The target was the protein component of ribonuclease P, the enzyme that trims the 5′ leader from precursor tRNA. Its sequence was: MLATRNRLRTSTDFSTTVRSGVRNGRRNVVLYTVAIAADEPSRIGFIVSKSVGNAVVRNLVKRRLREAGALSLQQYGTGFAIVVRALPAAAAASWDQLLADYNAALETTMKRLGGRLPRAASVVSRETRQEGTPRA

The site spanned helix, strand and loop, mixing arginines and serines with hydrophobic side chains. The starting design was a 94-residue helical minibinder: MEEKEKKIIEVLERLYEENKEEFKKIMEEYGDSPEDLVDMTIIAFFRLGVVPVVKKEVFGEEGKELDEDEFEFVFDILEEFVKKLVKKWKEENQ

The predicted pose of the binder on its target:
């Protein structure tokens, strides 16, 4: 389950991430991703509107997206703020479809952010491996 | 909540009318991709400060964040408004 420190919960944080983030949309989700300080815990927020379904359906979709988010922290545990917007198709999607769309959209936003990173981050990749990044 | 919905729609209409040139630029840039057009129009409303304006004018609570349910309610209305706006643009340019 997604820990409290990894939740994006304020309307200000949602707004900042949506207006400033790199966007990618799939059948079931749209993601907005922005880089934050490399050693800050990543934060993920979820928007599951009434267009997705009734309260039971929305709660199920929200739980699934929180799980997908939690899994993605294994690779992206620090340095990012992410907003995940469920699309109406998410109501009928299987877990595997929803997870695949989440991961594909996230990877696309991360590739676009990599193209926008400062030269220093690219040149000193061995140093970024040392701090704030839990990857091998 | 019906009263808040009407007030949110009034805010959206005002932001749109006051910033038509910005929305025209978005239509010109993203008009070939309906999915992109909807998303970029939503982003434009966030850039114009829709959240702080609604927080102040509709919810009336100085210094308080909208909670998750309130934010989702605002987002629902914004999304529907943008979808209608994009549909109108497509009809006018087809």
């Amino acid at each position: 389950m997604l820990a409290t420190r990894n939740r994006l919960r304020t309307s200000t944080d949602f707004s900042t991430t949506v207006r400033s983030g790199v966007r990618n949309g799939r059948r079931n989700v749209v993601l907005y991703t922005v880089a934050i300080a490399a050693d800050e815990p990543s934060r993920i927020g979820f928007i599951v509107s009434k267009s997705v379904g009734n309260a039971v359906v929305r709660n199920l979709v929200k739980r699934r997206l929180r799980e997908a988010g939690a899994l993605s922290l294994q690779q992206y545990g620090t340095g990012f703020a992410i907003v995940v917007r469920a699309l109406p198709a998410a109501a009928a999607a299987s877990w595997d479809q929803l997870l695949a769309d989440y991961n594909a959209a996230l990877e696309t936003t991360m590739k676009r952010l990599g193209g926008r990173l400062p030269r220093a981050a690219s040149v000193v990749s061995r140093e970024t491996r040392q701090e704030g990044t839990p990857r091998a | 909540m019906e009263e808040k919905e009407k007030k949110i729609i009034e805010v959206l209409e005002r932001l749109y009318e006051e910033n038509k040139e910005e929305f025209k630029k978005i239509m010109e840039e993203y008009g070939d991709s309906p999915e992109d057009l909807v998303d970029m129009t939503i982003i434009a409303f966030f850039r114009l400060g829709v959240v702080p304006v609604v927080k102040k004018e509709v919810f009336g609570e100085e210094g308080k964040e909208l909670d998750e349910d309130e934010f989702e309610f605002v987002f629902d209305i914004l999304e529907e408004f943008v979808k209608k706006l994009v549909k109108k643009w497509k009809e006018e340019n087809q």

All structures and effects described here came from computational predictions, not measurements. Each step altered the parent sequence, meaning the best design up to that point.

The first step put leucine in place of the binder's Phe75, which lay against target Ile47 and Arg85, and aspartate in place of Glu79, which bonded to target Ser49 and Arg85. With these swapped in, the binder ended up far weaker in the prediction and could not be placed reliably. The shorter side chains may have fallen short of their partners.

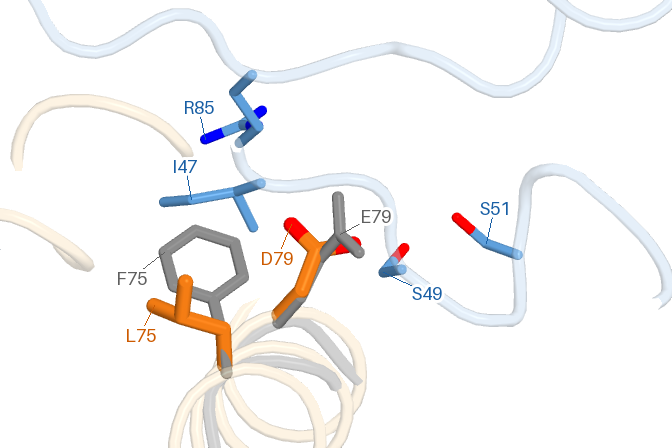
Leu75 and Asp79 overlaid on the parent's pose near target Ile47, Ser49 and Arg85, with old side chains gray, new ones orange and target residues blue. Dashes in these pictures mark polar contacts in a single prediction; only those that persist from model to model count as bonds in the text.

Next came asparagine in place of the binder's Leu66, a loop residue resting on target Ser11, and tyrosine in place of Glu79, the partner of target Ser49 and Arg85. The pair seemed highly unfavorable to predicted binding. No dependable pose emerged, perhaps because a nonpolar contact and a salt bridge were removed together.

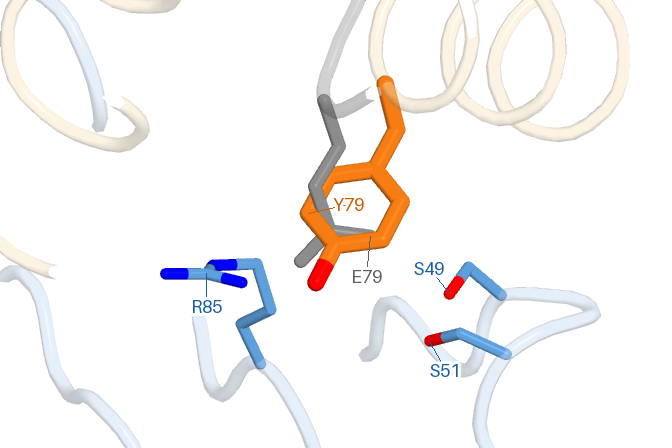
Tyrosine in place of Glu79, with target Ser49, Ser51 and Arg85.

Tryptophan went in place of the binder's Asp36 and Asp39, both salt-bridged to target Arg23, with Asp39 also reaching Arg85. Against the target, this made for a much worse modelled binder, of uncertain position. Bulky neutral rings were probably poor substitutes for small acids among arginines.

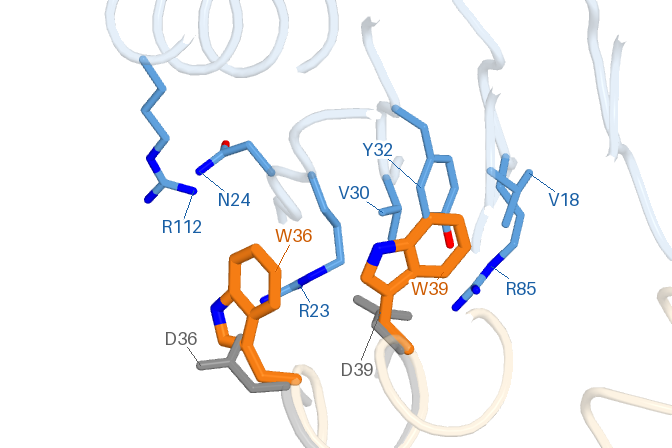
Trp36 and Trp39 overlaid on the parent's pose, with target Arg23, Tyr32 and Arg85.

Another step tried aspartate in place of the binder's Phe46, which covered target Ser15, Val18 and Arg19, and isoleucine in place of Glu72, which bonded to target Lys62 and the Val48 backbone. Should the binder carry both, its affinity was expected to fall steeply. Its placement was unresolved; trading a ring for a charge beside Val18 was one plausible cause.

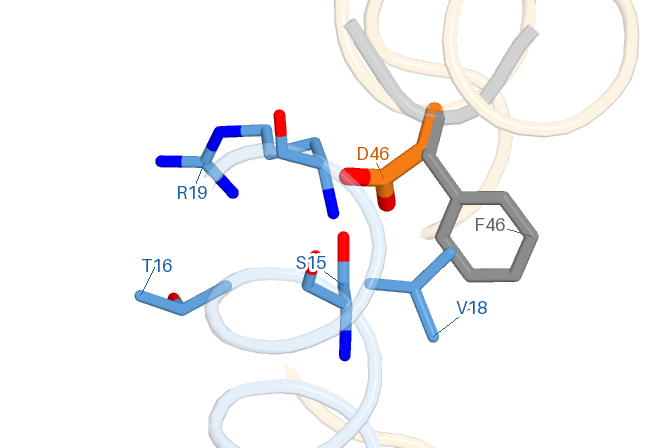
Asp46 overlaid on the parent's pose, with target Ser15, Val18 and Arg19.

The binder was then given leucine in place of Glu35, which grazed target Arg23, and lysine in place of Glu65, which hydrogen-bonded to the backbone and side chains of target Ser11 and Thr12. What followed was severe predicted impairment, with no trustworthy pose. Lysine cannot accept hydrogen bonds as a carboxylate does, which may have mattered.

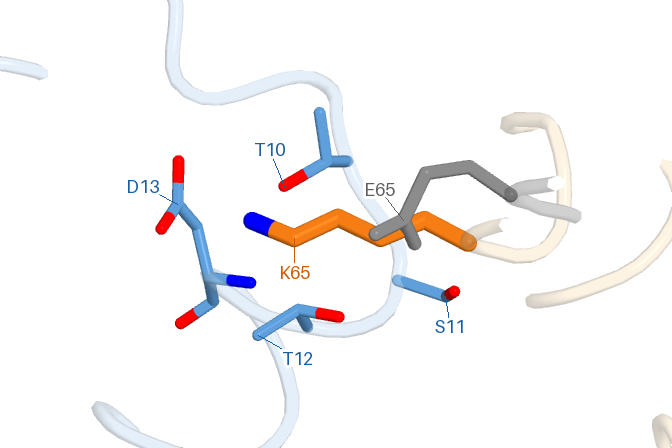
Lys65 overlaid on the parent's pose, with target Thr10, Ser11 and Thr12.

Tryptophan in place of the binder's Arg47, which leaned on target Arg19, accompanied valine in place of Glu65, the partner of target Ser11 and Thr12. The binder came out much weaker in the model and found no settled position. Valine had no polar group to continue the glutamate's bonds, though the tryptophan may also have contributed.

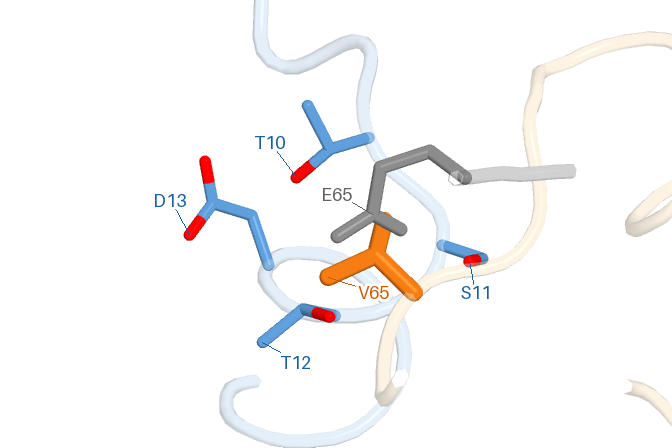
Val65 overlaid on the parent's pose, with target Thr10, Ser11 and Thr12.

Tyrosine in place of the binder's Glu79, which bonded to target Ser49 and Arg85, returned alongside threonine in place of Lys55, which skimmed target Thr12. This appeared unfavorable to computed binding. Tyr79 only brushed target Ser49, Ser51, Arg85 and Pro88, Thr55 had no lasting contact, and binder Val51 left target Ser11. The missing salt bridge probably mattered, and the milder loss than with the earlier tyrosine suggested that Asn66 had added a cost there.

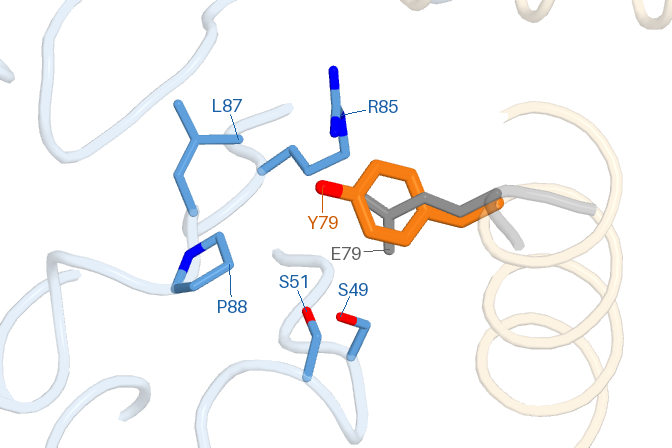
Tyrosine in place of Glu79, with target Ser49, Ser51, Arg85 and Pro88.

Arginine in place of the binder's Glu35, at the edge of target Arg23, was paired with isoleucine in place of Phe75, which sat on target Ile47 and Arg85. These made for a far poorer predicted binder, without a credible pose. Repulsion between arginines or loss of the flat ring could have been responsible.

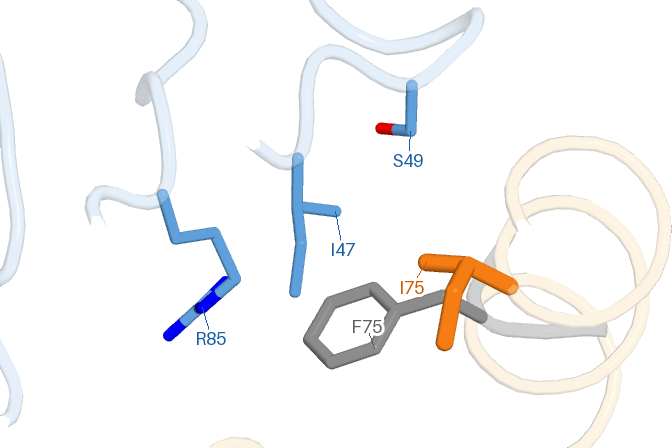
Isoleucine in place of Phe75, with target Ile47, Ser49 and Arg85.

Aspartate went in place of both the binder's Glu65, bonded to target Ser11 and Thr12, and Glu68, salt-bridged to target Arg66. With both aboard, affinity was expected to drop sharply, and the binding position was left in doubt. The charges were preserved, so reach was probably important at one or both positions.

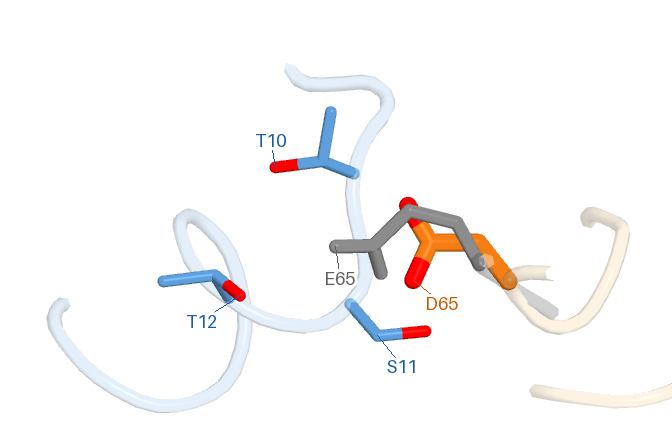
Aspartate in place of Glu65, with target Thr10, Ser11 and Thr12.

The binder next received threonine in place of Val51, which touched target Ser11 and Ser15, and isoleucine in place of Leu66, which touched target Ser11 and bonded to it through the backbone. A large predicted impairment followed. Thr51 kept only Ser15, while Ile66 stayed on Ser11 without the hydrogen bond. The fit around this serine apparently tolerated little reshaping.

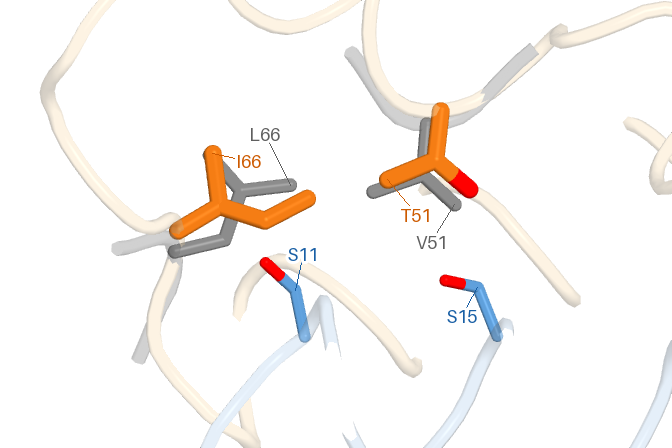
Thr51 and Ile66 in place of valine and leucine, with target Ser11 and Ser15.

Asparagine in place of the binder's Asp36, salt-bridged to target Arg23, came with lysine in place of Arg47, which lay along target Arg19. With these swapped in, the binder ended up stronger in the prediction and became the parent sequence. Lys47 kept the Arg19 contact, Asn36 merely grazed Arg23, and binder Glu68 lost its salt bridge to target Arg66. The contacts did not explain the gain.

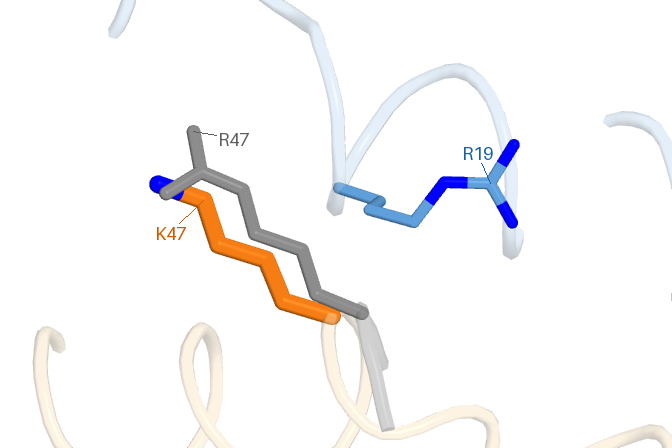
Lysine in place of Arg47, with target Arg19.

The following step put lysine in place of the binder's Glu68, now only skimming target Arg66, and proline in place of Glu79, bonded to target Ser49, Ser51 and Arg85. This seemed very unfavorable to modelled binding, and no reliable complex formed. Proline removed the carboxylate and may have distorted the helix, while lysine brought positive charge near an arginine.

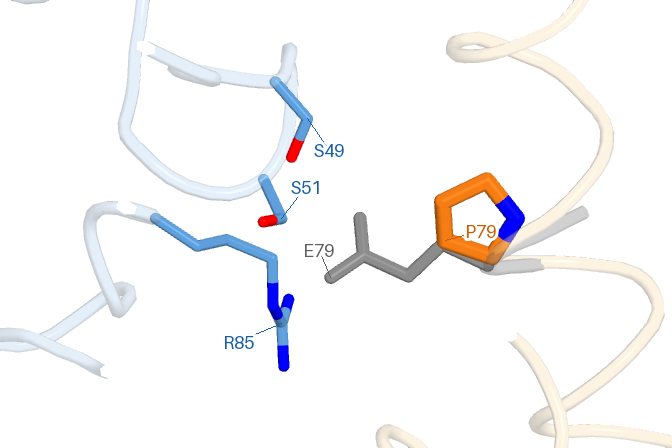
Proline in place of Glu79, with target Ser49, Ser51 and Arg85.

Tyrosine was tried in place of both the binder's Lys47, against target Arg19, and Glu72, salt-bridged to target Lys62. The result was a much worse predicted binder. Yet Tyr47 still met Arg19, Tyr72 lay on target Phe46, Ile47 and Lys62 and bonded to the Phe46 backbone, and binder Glu68 regained its salt bridge. These contacts gave no clear reason for the decline.

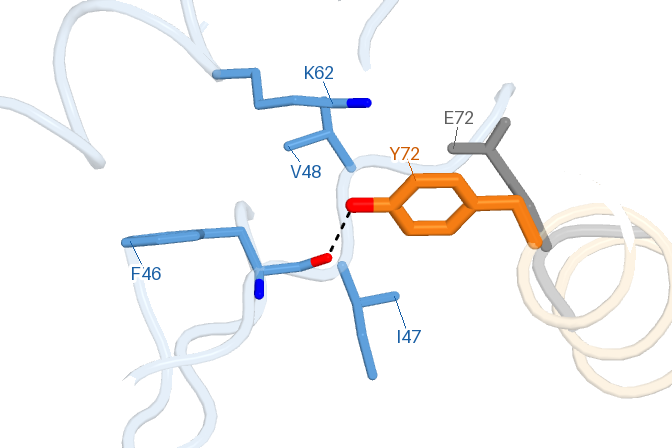
Tyrosine in place of Glu72, with target Phe46, Ile47 and Lys62.

Threonine went in place of the binder's Leu66, on target Ser11, and of Glu79, which held target Ser49, Ser51 and Arg85. Should the binder carry these, its computed affinity stood to fall greatly. It could not be positioned with confidence; threonine probably supplied neither leucine's shape nor glutamate's reach and charge.

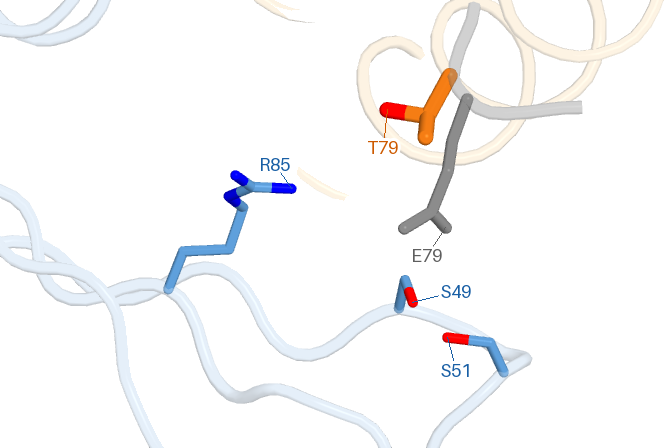
Threonine in place of Glu79, with target Ser49, Ser51 and Arg85.

The binder was changed by asparagine in place of Ser33, a loop residue without steady target contact, and valine in place of Ile43, which rested on target Tyr32. What followed was a predicted enhancement, and both changes were carried forward. Asn33 stayed clear of the target, and Val43 lightly touched target Val18 and Tyr32. A smaller side chain may have eased the fit, though the contacts showed no obvious gain.

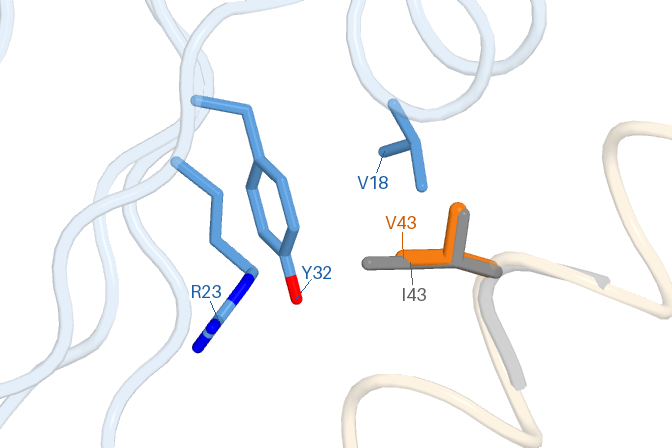
Valine in place of Ile43, with target Val18, Arg23 and Tyr32.

Aspartate in place of the binder's Asn36, which brushed target Arg23, joined asparagine in place of Asp76, which touched target Ser49 and Lys50 and bonded to the Lys50 backbone. The modelled binder ended up weaker. Asp36 restored the salt bridge, and Asn76 kept the backbone bond but no longer lay against Lys50. Binder Glu72 gained a bond to the target Val48 backbone, while binder Val51 lost target Ser11 and Glu79 lost target Ser51. Removing a negative charge beside Lys50 may have hurt, as may the return to Asp36.

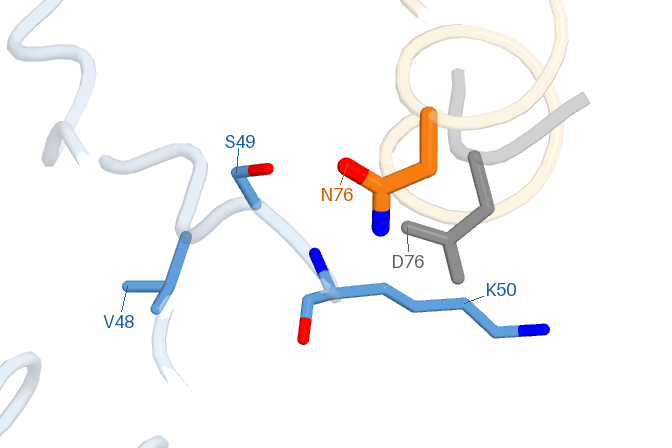
Asparagine in place of Asp76, with target Val48, Ser49 and Lys50.

Tyrosine in place of the binder's Phe46, over target Ser15, Val18 and Arg19, was combined with proline in place of Phe75, on target Ile47 and Arg85. The combination appeared strongly unfavorable to predicted binding and yielded no dependable pose. Proline removed a ring and likely disturbed the helix, so the hydroxyl's own effect remained unknown.

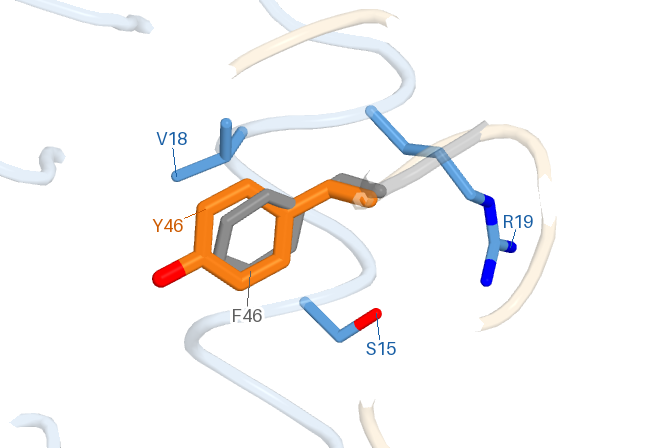
Tyr46 overlaid on the parent's pose, with target Ser15, Val18 and Arg19.

Tyrosine in place of the binder's Phe59, which had no lasting target contact, came with methionine in place of Glu72, salt-bridged to target Lys62. Against the target, these made for a better predicted binder, and both were kept. Tyr59 remained off the interface, while Met72 settled on target Ile47 and Ser49. Binder Leu66 gained a backbone-to-backbone bond with target Ser11, and Phe75 picked up target Ser49 as Asp76 lost it. Flexible methionine may have suited this partly nonpolar patch, though neither change was tested alone.

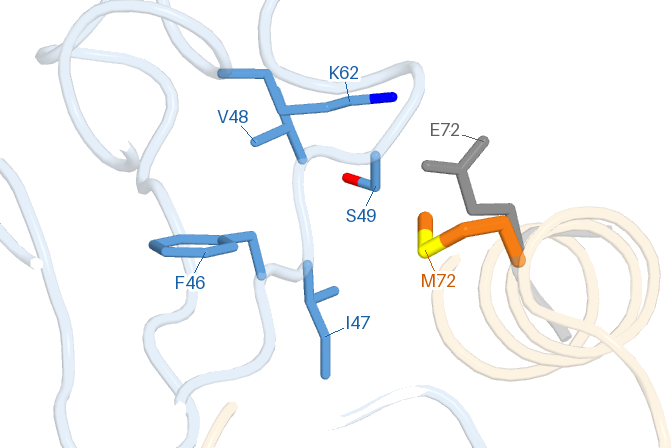
Methionine in place of Glu72, with target Ile47, Ser49 and Lys62.

That design was the best overall, with a confidently modelled interface and far better predicted binding than the start. It carried Asn33, Asn36, Val43, Lys47, Tyr59 and Met72, and its sequence was: MEEKEKKIIEVLERLYEENKEEFKKIMEEYGDNPENLVDMTIVAFFKLGVVPVVKKEVYGEEGKELDEDEFMFVFDILEEFVKKLVKKWKEENQ

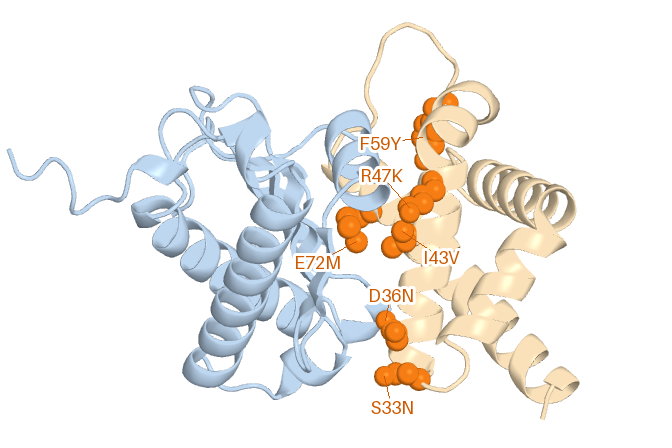
The final complex, with the target pale blue, the binder pale orange and side chains differing from the start as orange spheres.

Although paired changes left individual effects uncertain, the predictions favored acidic binder residues at key polar contacts: Glu65 at target Ser11 and Thr12, Glu79 at target Ser49, Ser51 and Arg85, Asp39 between target Arg23 and Arg85, and Asp76 beside target Lys50. They favored nonpolar residues in between, with binder Phe46 over target Val18, Val51 and Leu66 around target Ser11, and Phe71, Met72 and Phe75 on target Ile47.

Salt bridges at binder positions 36, 68 and 72 appeared dispensable, and the preferred design had a neutral Asn36 hydrogen-bonded to target Arg23 and a lysine at 47 along target Arg19. The predictions argued against shortening or neutralizing the key acids, replacing Phe75 or Leu66, placing large rings at 36, 39 or 47, and putting proline in the helix that carried positions 75 and 79.